# Tuning a minibinder against a MaoC family dehydratase

The target is a MaoC family dehydratase from Hyphomicrobiales.

Target sequence: MSLDKFLALGTTITLGSHTFEPEEIKDFARKYDPQAFHVDEVAAEKSVFGRLCASGWHTASMWMRYNLKKREDMGARPWDGPGARPEFGPSPGFTDLKWLRPVFAGDTITFTRTALSHRAMNTRPGWRVLTIRCEAHNQDGAPVLTFDSAVLLKAG

Starting binder: MDRYLFPNAERYEVDGETYYVDKIHFPDDDDIFYFIIRDNDDDPTYYLMNVGPDFTIEEVLKLIQEV

A model of the two together, with the target as the first chain:
Amino acid sequence: MSLDKFLALGTTITLGSHTFEPEEIKDFARKYDPQAFHVDEVAAEKSVFGRLCASGWHTASMWMRYNLKKREDMGARPWDGPGARPEFGPSPGFTDLKWLRPVFAGDTITFTRTALSHRAMNTRPGWRVLTIRCEAHNQDGAPVLTFDSAVLLKAG
Amino acid sequence: MDRYLFPNAERYEVDGETYYVDKIHFPDDDDIFYFIIRDNDDDPTYYLMNVGPDFTIEEVLKLIQEV
């Protein structure tokens, strides 16, 4: 198989779904983003959001958790292409990060990724930069989070 | 800086760039995810990543500059 097929280039992959329960929303926010509307249902009702909602960083972190599990599955597949098996490295950044809608307590969020392109790293022979489109949608199909991420890839 | 900084982020300097790094750990998960802010005054860049066993955080921060 080619590297592009190994990466599923141009194909949107479903990573999984997660239902955000109130206590997990509050537990995350108390540690990492303790804004009143993420930690206290009464305060959230009085806020512009009107209901308890997850930190945007909670949603982004969950995308990463589901992606990491999927990356392990993809990396374990047989390799019959030229050279050594491709290996996923760290994901050193993202661009165009947008939190498009709140994630409310009880929402079920589906995470996806789409491999867009890859290029050789001029400074590191044998390494490539893979660009992926990262998305999350709620149970109504509405987008809640988008960003593009770079993933380092040892290939060749 | 009035960003979405994690309260316990640690400061790193790599090749003239300033980063703030904190760790995200989920109670039911052994994986640790790094929240990273590259401090660009009015336009910070945010990263979320899992660093593999062969990379230090300093090495990953240097790689960020290459992409």

Every structure and every effect of a sequence change described here comes from computer prediction, with nothing measured.

## Trial 1: Asp28→Tyr

With Asp28→Tyr, predicted binding is much weaker than for the starting design, which remains the running best. The binder's Asp28 sits in a loop and forms a salt bridge with the target's Arg65. Tyrosine is bulky and neutral, and the model cannot place the variant reliably, which suggests that this spot favors a small, acidic side chain.

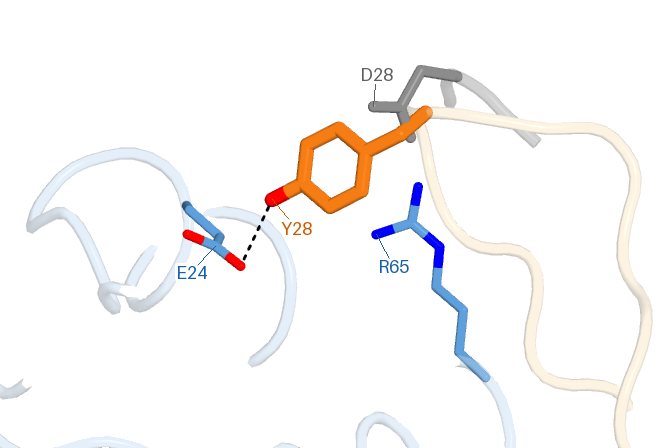
Asp28→Tyr near the target's Glu24 and Arg65, with the old side chain in gray, the new one in orange and target residues in blue. Here and below, any dashes link polar atoms that lie close in one sampled model; some don't hold up in repeat predictions, and the text doesn't count them.

## Trial 2: Tyr47→Glu/Leu63→Ile/Glu66→Asp

Tyr47→Glu/Leu63→Ile/Glu66→Asp leaves predicted affinity about level, and the starting design stays. On the binder's fourth strand, Glu47 keeps the tyrosine's contacts with the target's Pro92 and Gly93 and adds a hydrogen bond to the Gly93 backbone. In the binder's helix, Ile63 trades the target's Arg124 for Pro92 and Met121. The shorter Asp66 gives up glutamate's hydrogen bond to the target's Thr123 and salt bridge with Arg124. Gains and losses may cancel.

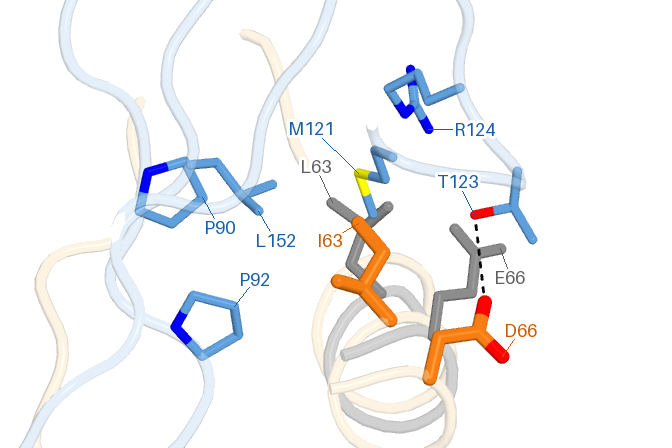
Leu63→Ile and Glu66→Asp among the target's Pro92, Met121, Thr123, Arg124 and Leu152.

## Trial 3: Ile24→Val

Ile24→Val is computed to be favorable and becomes the running best. On the binder's second strand, isoleucine rests against the target's Phe28 and Tyr32, whereas valine only grazes Tyr32 and Ser61. Meanwhile, the binder's Phe35 gains contact with the target's Tyr32, and its Phe33 takes over from Leu48 against the target's Ser61. Removing one methyl group may let the neighboring rings settle more comfortably.

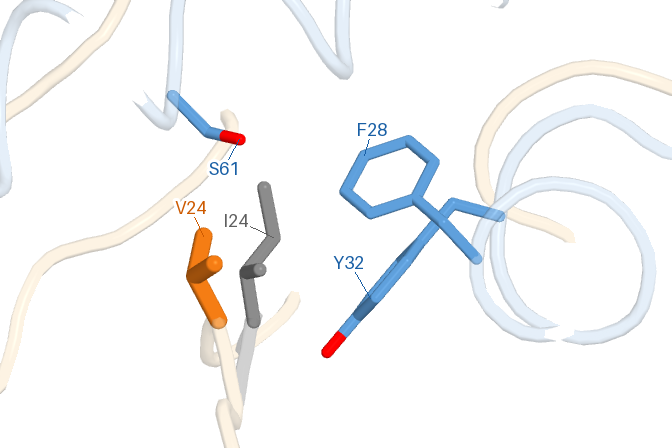
Ile24→Val beside the target's Phe28, Tyr32 and Ser61.

## Trial 4: Glu66→Trp

Predicted affinity is far lower with Glu66→Trp, so it is dropped. Near the binder's C-terminus, Glu66 lies against the target's Met121 and hydrogen-bonds to Thr123, while its backbone bonds to Arg119. The variant has no dependable docked structure. Since aspartate was tolerated in trial 2 despite making little contact, tryptophan's bulk or lack of charge is a likelier cause than any one lost bond.

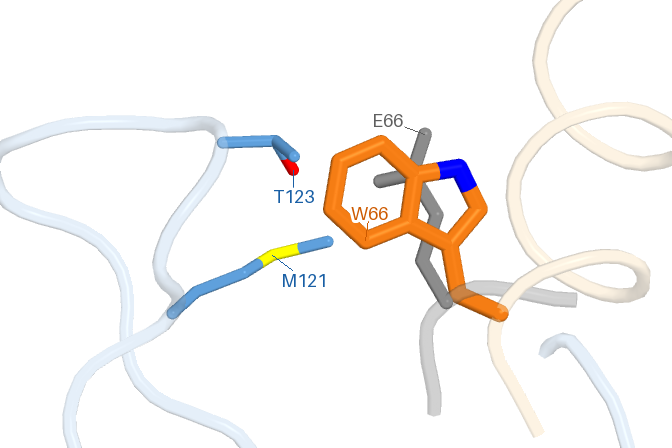
Glu66→Trp laid onto the earlier design's pose, next to the target's Met121 and Thr123.

## Trial 5: Phe6→Leu/Met49→His/Val51→Met

Phe6→Leu/Met49→His/Val51→Met makes the binder much less likely to bind, by the model, and is discarded. The binder's loop residue Phe6 contacts the target's Tyr32 and Trp57, and its strand residue Met49 meets Pro92. Neither replacement keeps a consistent hold on the target. The binder's Met51 reaches the target's Phe88, where valine only brushed Pro90. Losing aromatic packing is a plausible cost, though no substitution is isolated.

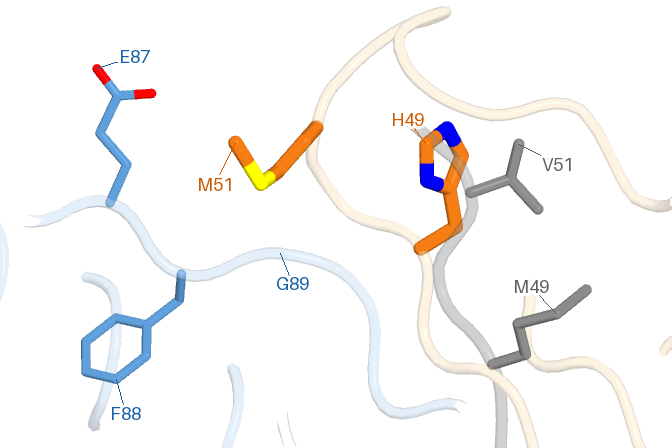
Met49→His and Val51→Met near the target's Glu87, Phe88 and Gly89, with the old binder laid onto the new pose.

## Trial 6: Asn8→Leu/Asp22→Glu/Glu66→Leu

For Asn8→Leu/Asp22→Glu/Glu66→Leu, predicted binding is far weaker, and the running best is unchanged. Beforehand, the binder's Asn8 skims the target's Lys31 and its Asp22 leans on the target's Tyr32. The model gives no trustworthy arrangement afterward. Leucine removes the binder's acid beside the target's Thr123, echoing trial 4, but the other substitutions could contribute too.

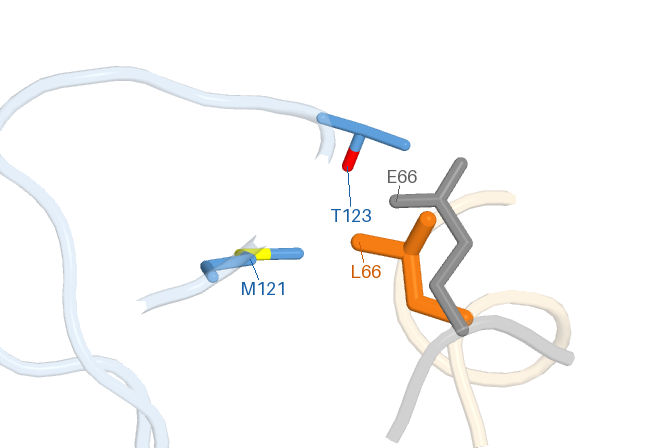
Glu66→Leu laid onto the earlier design's pose, beside the target's Met121 and Thr123.

## Trial 7: Asp31→Ile/Asn50→Asp

Asp31→Ile/Asn50→Asp gives higher predicted affinity, and both substitutions are carried forward. On the binder's third strand, Asp31 forms a salt bridge with the target's Lys69 but also sits near the like-charged Glu72. Isoleucine removes both interactions and nestles against the target's Leu68 and the side chains of Arg65 and Lys69, whose long carbon stems can suit a hydrophobic partner.

On the fourth strand, the binder's Asp50 keeps asparagine's backbone hydrogen bond with the target's Ser91 and adds a salt bridge with Arg71. The pair seems to move a negative charge to a better place, though either substitution could account for the gain.

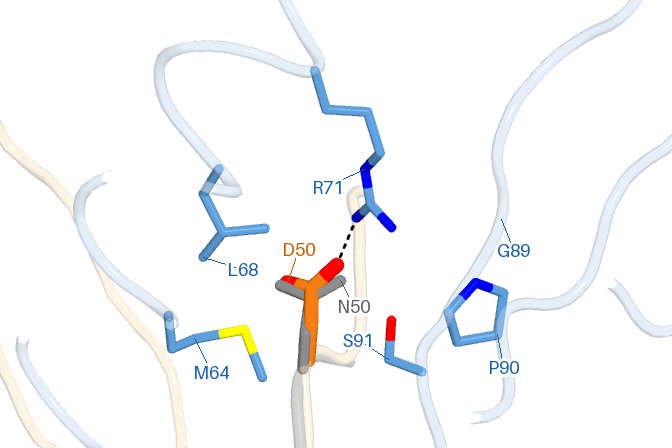
Asn50→Asp among the target's Met64, Leu68, Arg71, Pro90 and Ser91.

## Trial 8: Tyr46→Asp/Phe55→Tyr

The model rates Tyr46→Asp/Phe55→Tyr as strongly unfavorable, so neither is kept. The binder's Tyr46, on the fourth strand, rests against the target's Trp57, and its loop residue Phe55 against the target's Pro90 and Trp127. The variant's placement is uncertain. Aspartate swaps a ring for a charge and tyrosine adds a hydroxyl, either of which might disturb these largely nonpolar contacts.

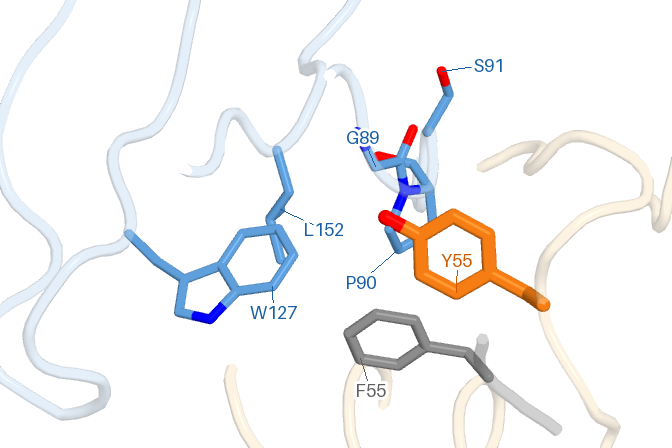
Phe55→Tyr laid onto the earlier design's pose, near the target's Pro90, Trp127 and Leu152.

## Trial 9: Phe26→Lys/Asp29→Thr

Predicted binding is much weaker after Phe26→Lys/Asp29→Thr, and the pair is set aside. The binder's Phe26 covers the target's Met62 and Arg65, while its Asp29 forms salt bridges with the target's Arg65 and Lys69. No convincing complex emerges for the variant. Adding a positive charge and removing a negative one probably both clash with this basic stretch of target helix.

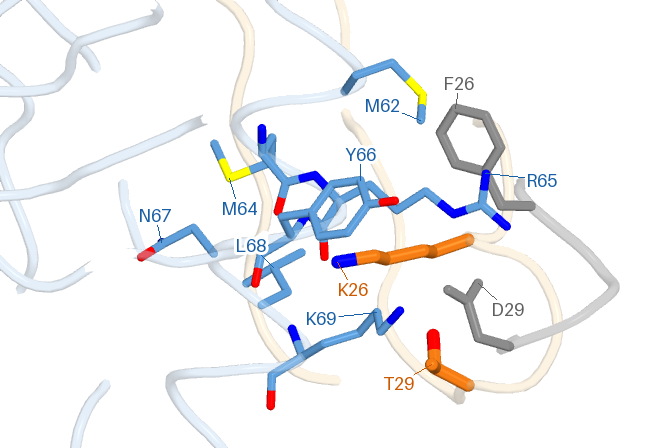
Phe26→Lys and Asp29→Thr laid onto the earlier design's pose, along the target's Met62, Arg65, Leu68 and Lys69.

## Trial 10: Asp50→Met/Glu66→His

Asp50→Met/Glu66→His is far less likely to bind, by the model, and the trial 7 design stands. The substitutions remove the acids behind the binder's salt bridges to the target's Arg71 and Arg124, and the variant cannot be docked with confidence. Neutral asparagine served at binder position 50 earlier, so any harm there may involve methionine's size or greasiness as well as the lost charge.

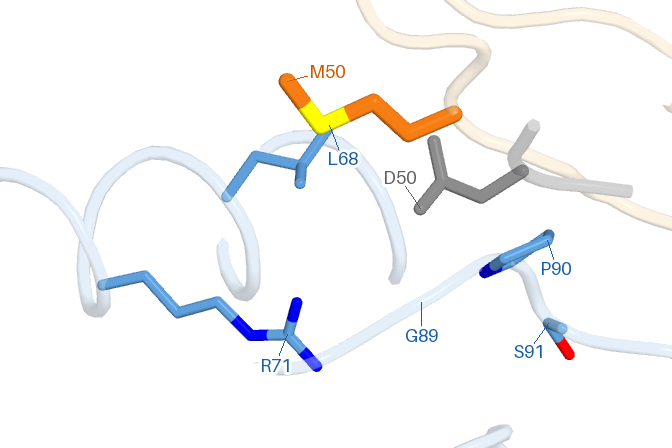
Asp50→Met near the target's Leu68, Arg71, Pro90 and Ser91.

## Trial 11: Phe35→Arg/Asp54→Gly/Leu63→Gly

With Phe35→Arg/Asp54→Gly/Leu63→Gly, predicted binding is stronger, making this the new running best. On the binder's third strand, Phe35 touches the target's Phe28, Tyr32, Trp57 and Ser61. Arginine keeps Tyr32 and Trp57 and adds a hydrogen bond to the Tyr32 backbone, a natural job for a long side chain with a polar tip. The binder's Phe26 picks up the vacated Phe28 and Ser61 contacts.

Binder position 54 has no lasting target contact in either form, and Gly63 gives up most of leucine's packing with the target's Pro92, Arg124 and Leu152. The contacts offer no clear benefit from the glycines, but the gain belongs to the set as a whole.

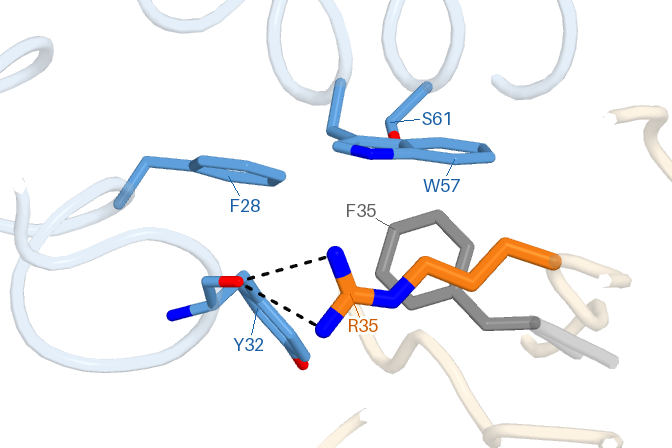
Phe35→Arg among the target's Phe28, Tyr32, Trp57 and Ser61.

## Trial 12: Glu17→Thr/Val24→Pro/Arg35→Phe

Glu17→Thr/Val24→Pro/Arg35→Phe lowers predicted affinity sharply and is not adopted. Binder position 17 makes no regular target contact, and Pro24 meets the target's Tyr32 as valine does. The binder's Phe35 regains its old partners but loses the hydrogen bond. Farther away, the binder's Tyr46 loses its backbone bonds with the target's Asp96 and Leu97. Phenylalanine served in earlier designs, so proline is a reasonable suspect: it lacks a backbone NH and often distorts strands.

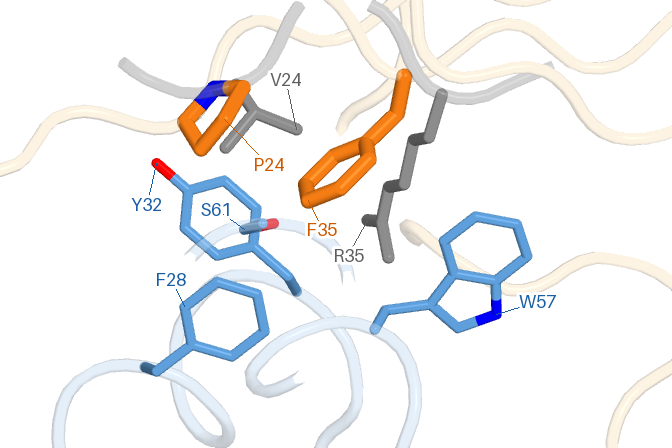
Arg35→Phe and Val24→Pro beside the target's Phe28, Tyr32, Trp57 and Ser61.

## Trial 13: Lys23→Glu/Met49→Ala

Lys23→Glu/Met49→Ala is computed to be highly unfavorable, leaving the running best in place. Binder position 23 only grazes the target's Tyr32 with either side chain. The binder's Met49 lightly touches the target's Met64, Ser91 and Pro92, whereas alanine sits against Pro92 alone. The binder's Thr45 and Tyr46 also lose their hold on the target's Asp96, hinting that the fourth strand has shifted.

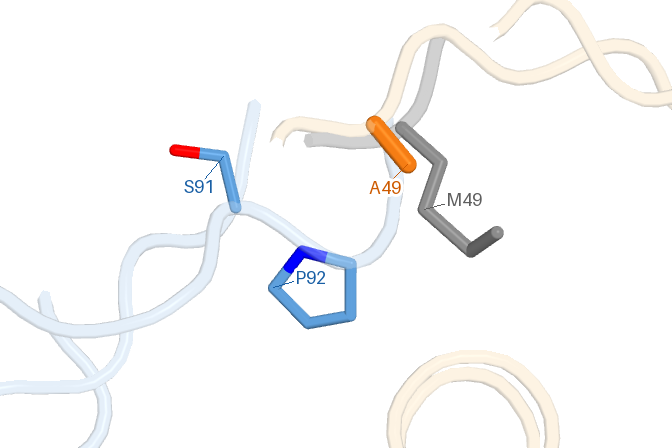
Met49→Ala next to the target's Ser91 and Pro92.

## Trial 14: Ile31→Asp/Met49→Phe/Val51→Tyr

The binder carrying Ile31→Asp/Met49→Phe/Val51→Tyr has far weaker predicted binding and is dropped. Aspartate replaces isoleucine's nonpolar contact with the target's Arg65 and Lys69, although earlier designs managed with it. The other substitutions put large rings where the binder only skims the target's Pro90 to Pro92 segment. Crowding is plausible, but the modeled complex is too uncertain to show it.

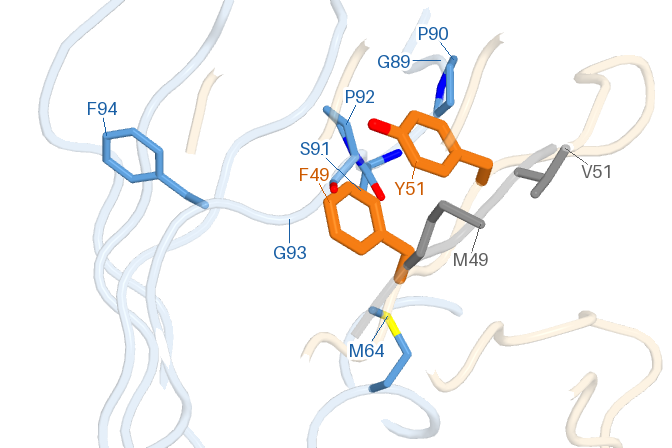
Met49→Phe and Val51→Tyr laid onto the earlier design's pose, near the target's Met64 and Gly89 through Phe94.

## Trial 15: Lys23→Glu

On its own, Lys23→Glu gives lower predicted affinity, so lysine stays. Both side chains on the binder's second strand have only glancing contact with the target's Tyr32, and the contacts do not explain the result. The drop is smaller than in trial 13, suggesting that Met49→Ala added a cost of its own there.

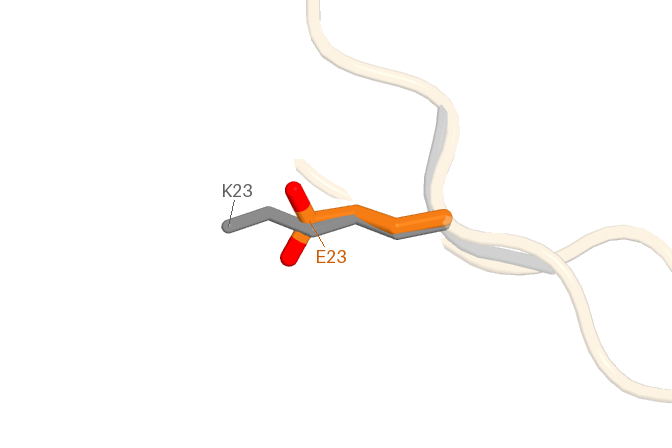
Lys23→Glu, with no target residue close enough to be drawn.

## Trial 16: Phe6→Tyr/Phe26→His/Arg35→Asp

By the model, Phe6→Tyr/Phe26→His/Arg35→Asp is much less likely to bind, and none of it is retained. The binder's Phe6 and Arg35 both contact the target's Trp57, while its Phe26 spans the target's Phe28, Ser61, Met62 and Arg65. The variant finds no reliable position. More polar rings may suit this surface poorly, and aspartate cannot supply arginine's reach or donate its hydrogen bond.

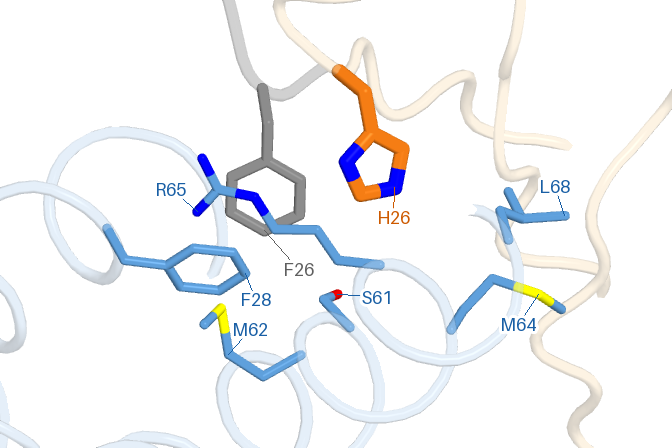
Phe26→His laid onto the earlier design's pose, among the target's Phe28, Ser61, Met62 and Arg65.

## Trial 17: Val51→Ala

Predicted binding is far weaker with Val51→Ala, and valine is kept. Either side chain, in the loop after the binder's fourth strand, just brushes the target's Pro90. Yet the binder's Thr45 loses contact with the target's Asp96, and its Tyr46 loses backbone bonds with the target's Asp96 and Leu97. Valine may help hold the strand in place. The larger methionine and tyrosine also fared poorly here, though only in combinations.

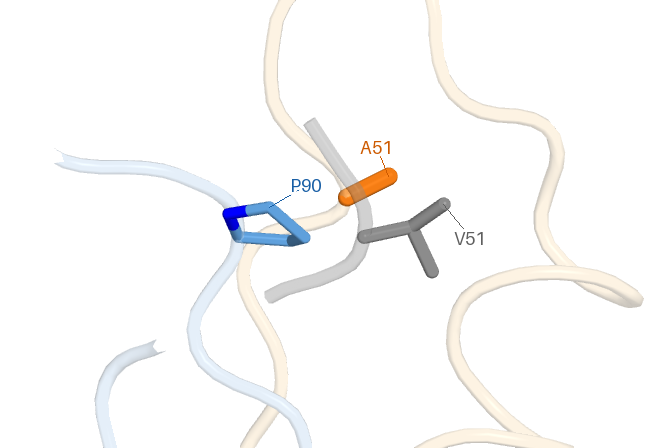
Val51→Ala beside the target's Pro90.

## The final design

The best design overall comes from trial 11 and carries Ile24→Val/Asp31→Ile/Phe35→Arg/Asn50→Asp/Asp54→Gly/Leu63→Gly. Its predicted binding is far stronger than the starting binder's, and the model is confident in its interface.

Final binder: MDRYLFPNAERYEVDGETYYVDKVHFPDDDIIFYRIIRDNDDDPTYYLMDVGPGFTIEEVLKGIQEV

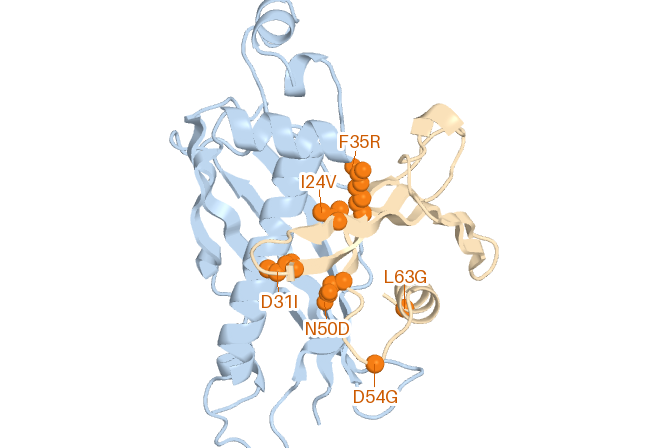
The whole final complex, with the target in pale blue, the binder in pale orange and side chains that differ from the start as orange spheres.

## What this target wants

The predictions favor hydrophobic cover for the target's helical surface from Trp57 to Leu68, supplied by binder Phe6, Phe26, Phe33, Tyr46 and Leu48. Beside the target's Tyr32, they prefer valine to isoleucine at binder position 24, and arginine at 35 belongs to a favorable set.

They also favor binder acids near the target's basic and polar groups: Asp28 and Asp29 by Arg65, Asp50 by Arg71, and Glu66 by Thr123. At binder position 31, near the target's Glu72, the best design uses isoleucine instead.

The binder's fourth strand anchors through backbone bonds, from Tyr46 to the target's Asp96 and Leu97 and from Asp50 to the target's Ser91. Nearby, binder Phe55, Val60 and Ile64 cover the target's Pro90 and Pro92.

The predictions argue against bulky neutral replacements for the binder's acids at 28 and 66, against reversing Lys23's charge, and against shrinking Val51. Less certainly, since the evidence comes from combinations, they disfavor making the binder's interface rings more polar, putting proline at 24 or replacing Met49. Even a residue that hardly meets the target can be worth keeping.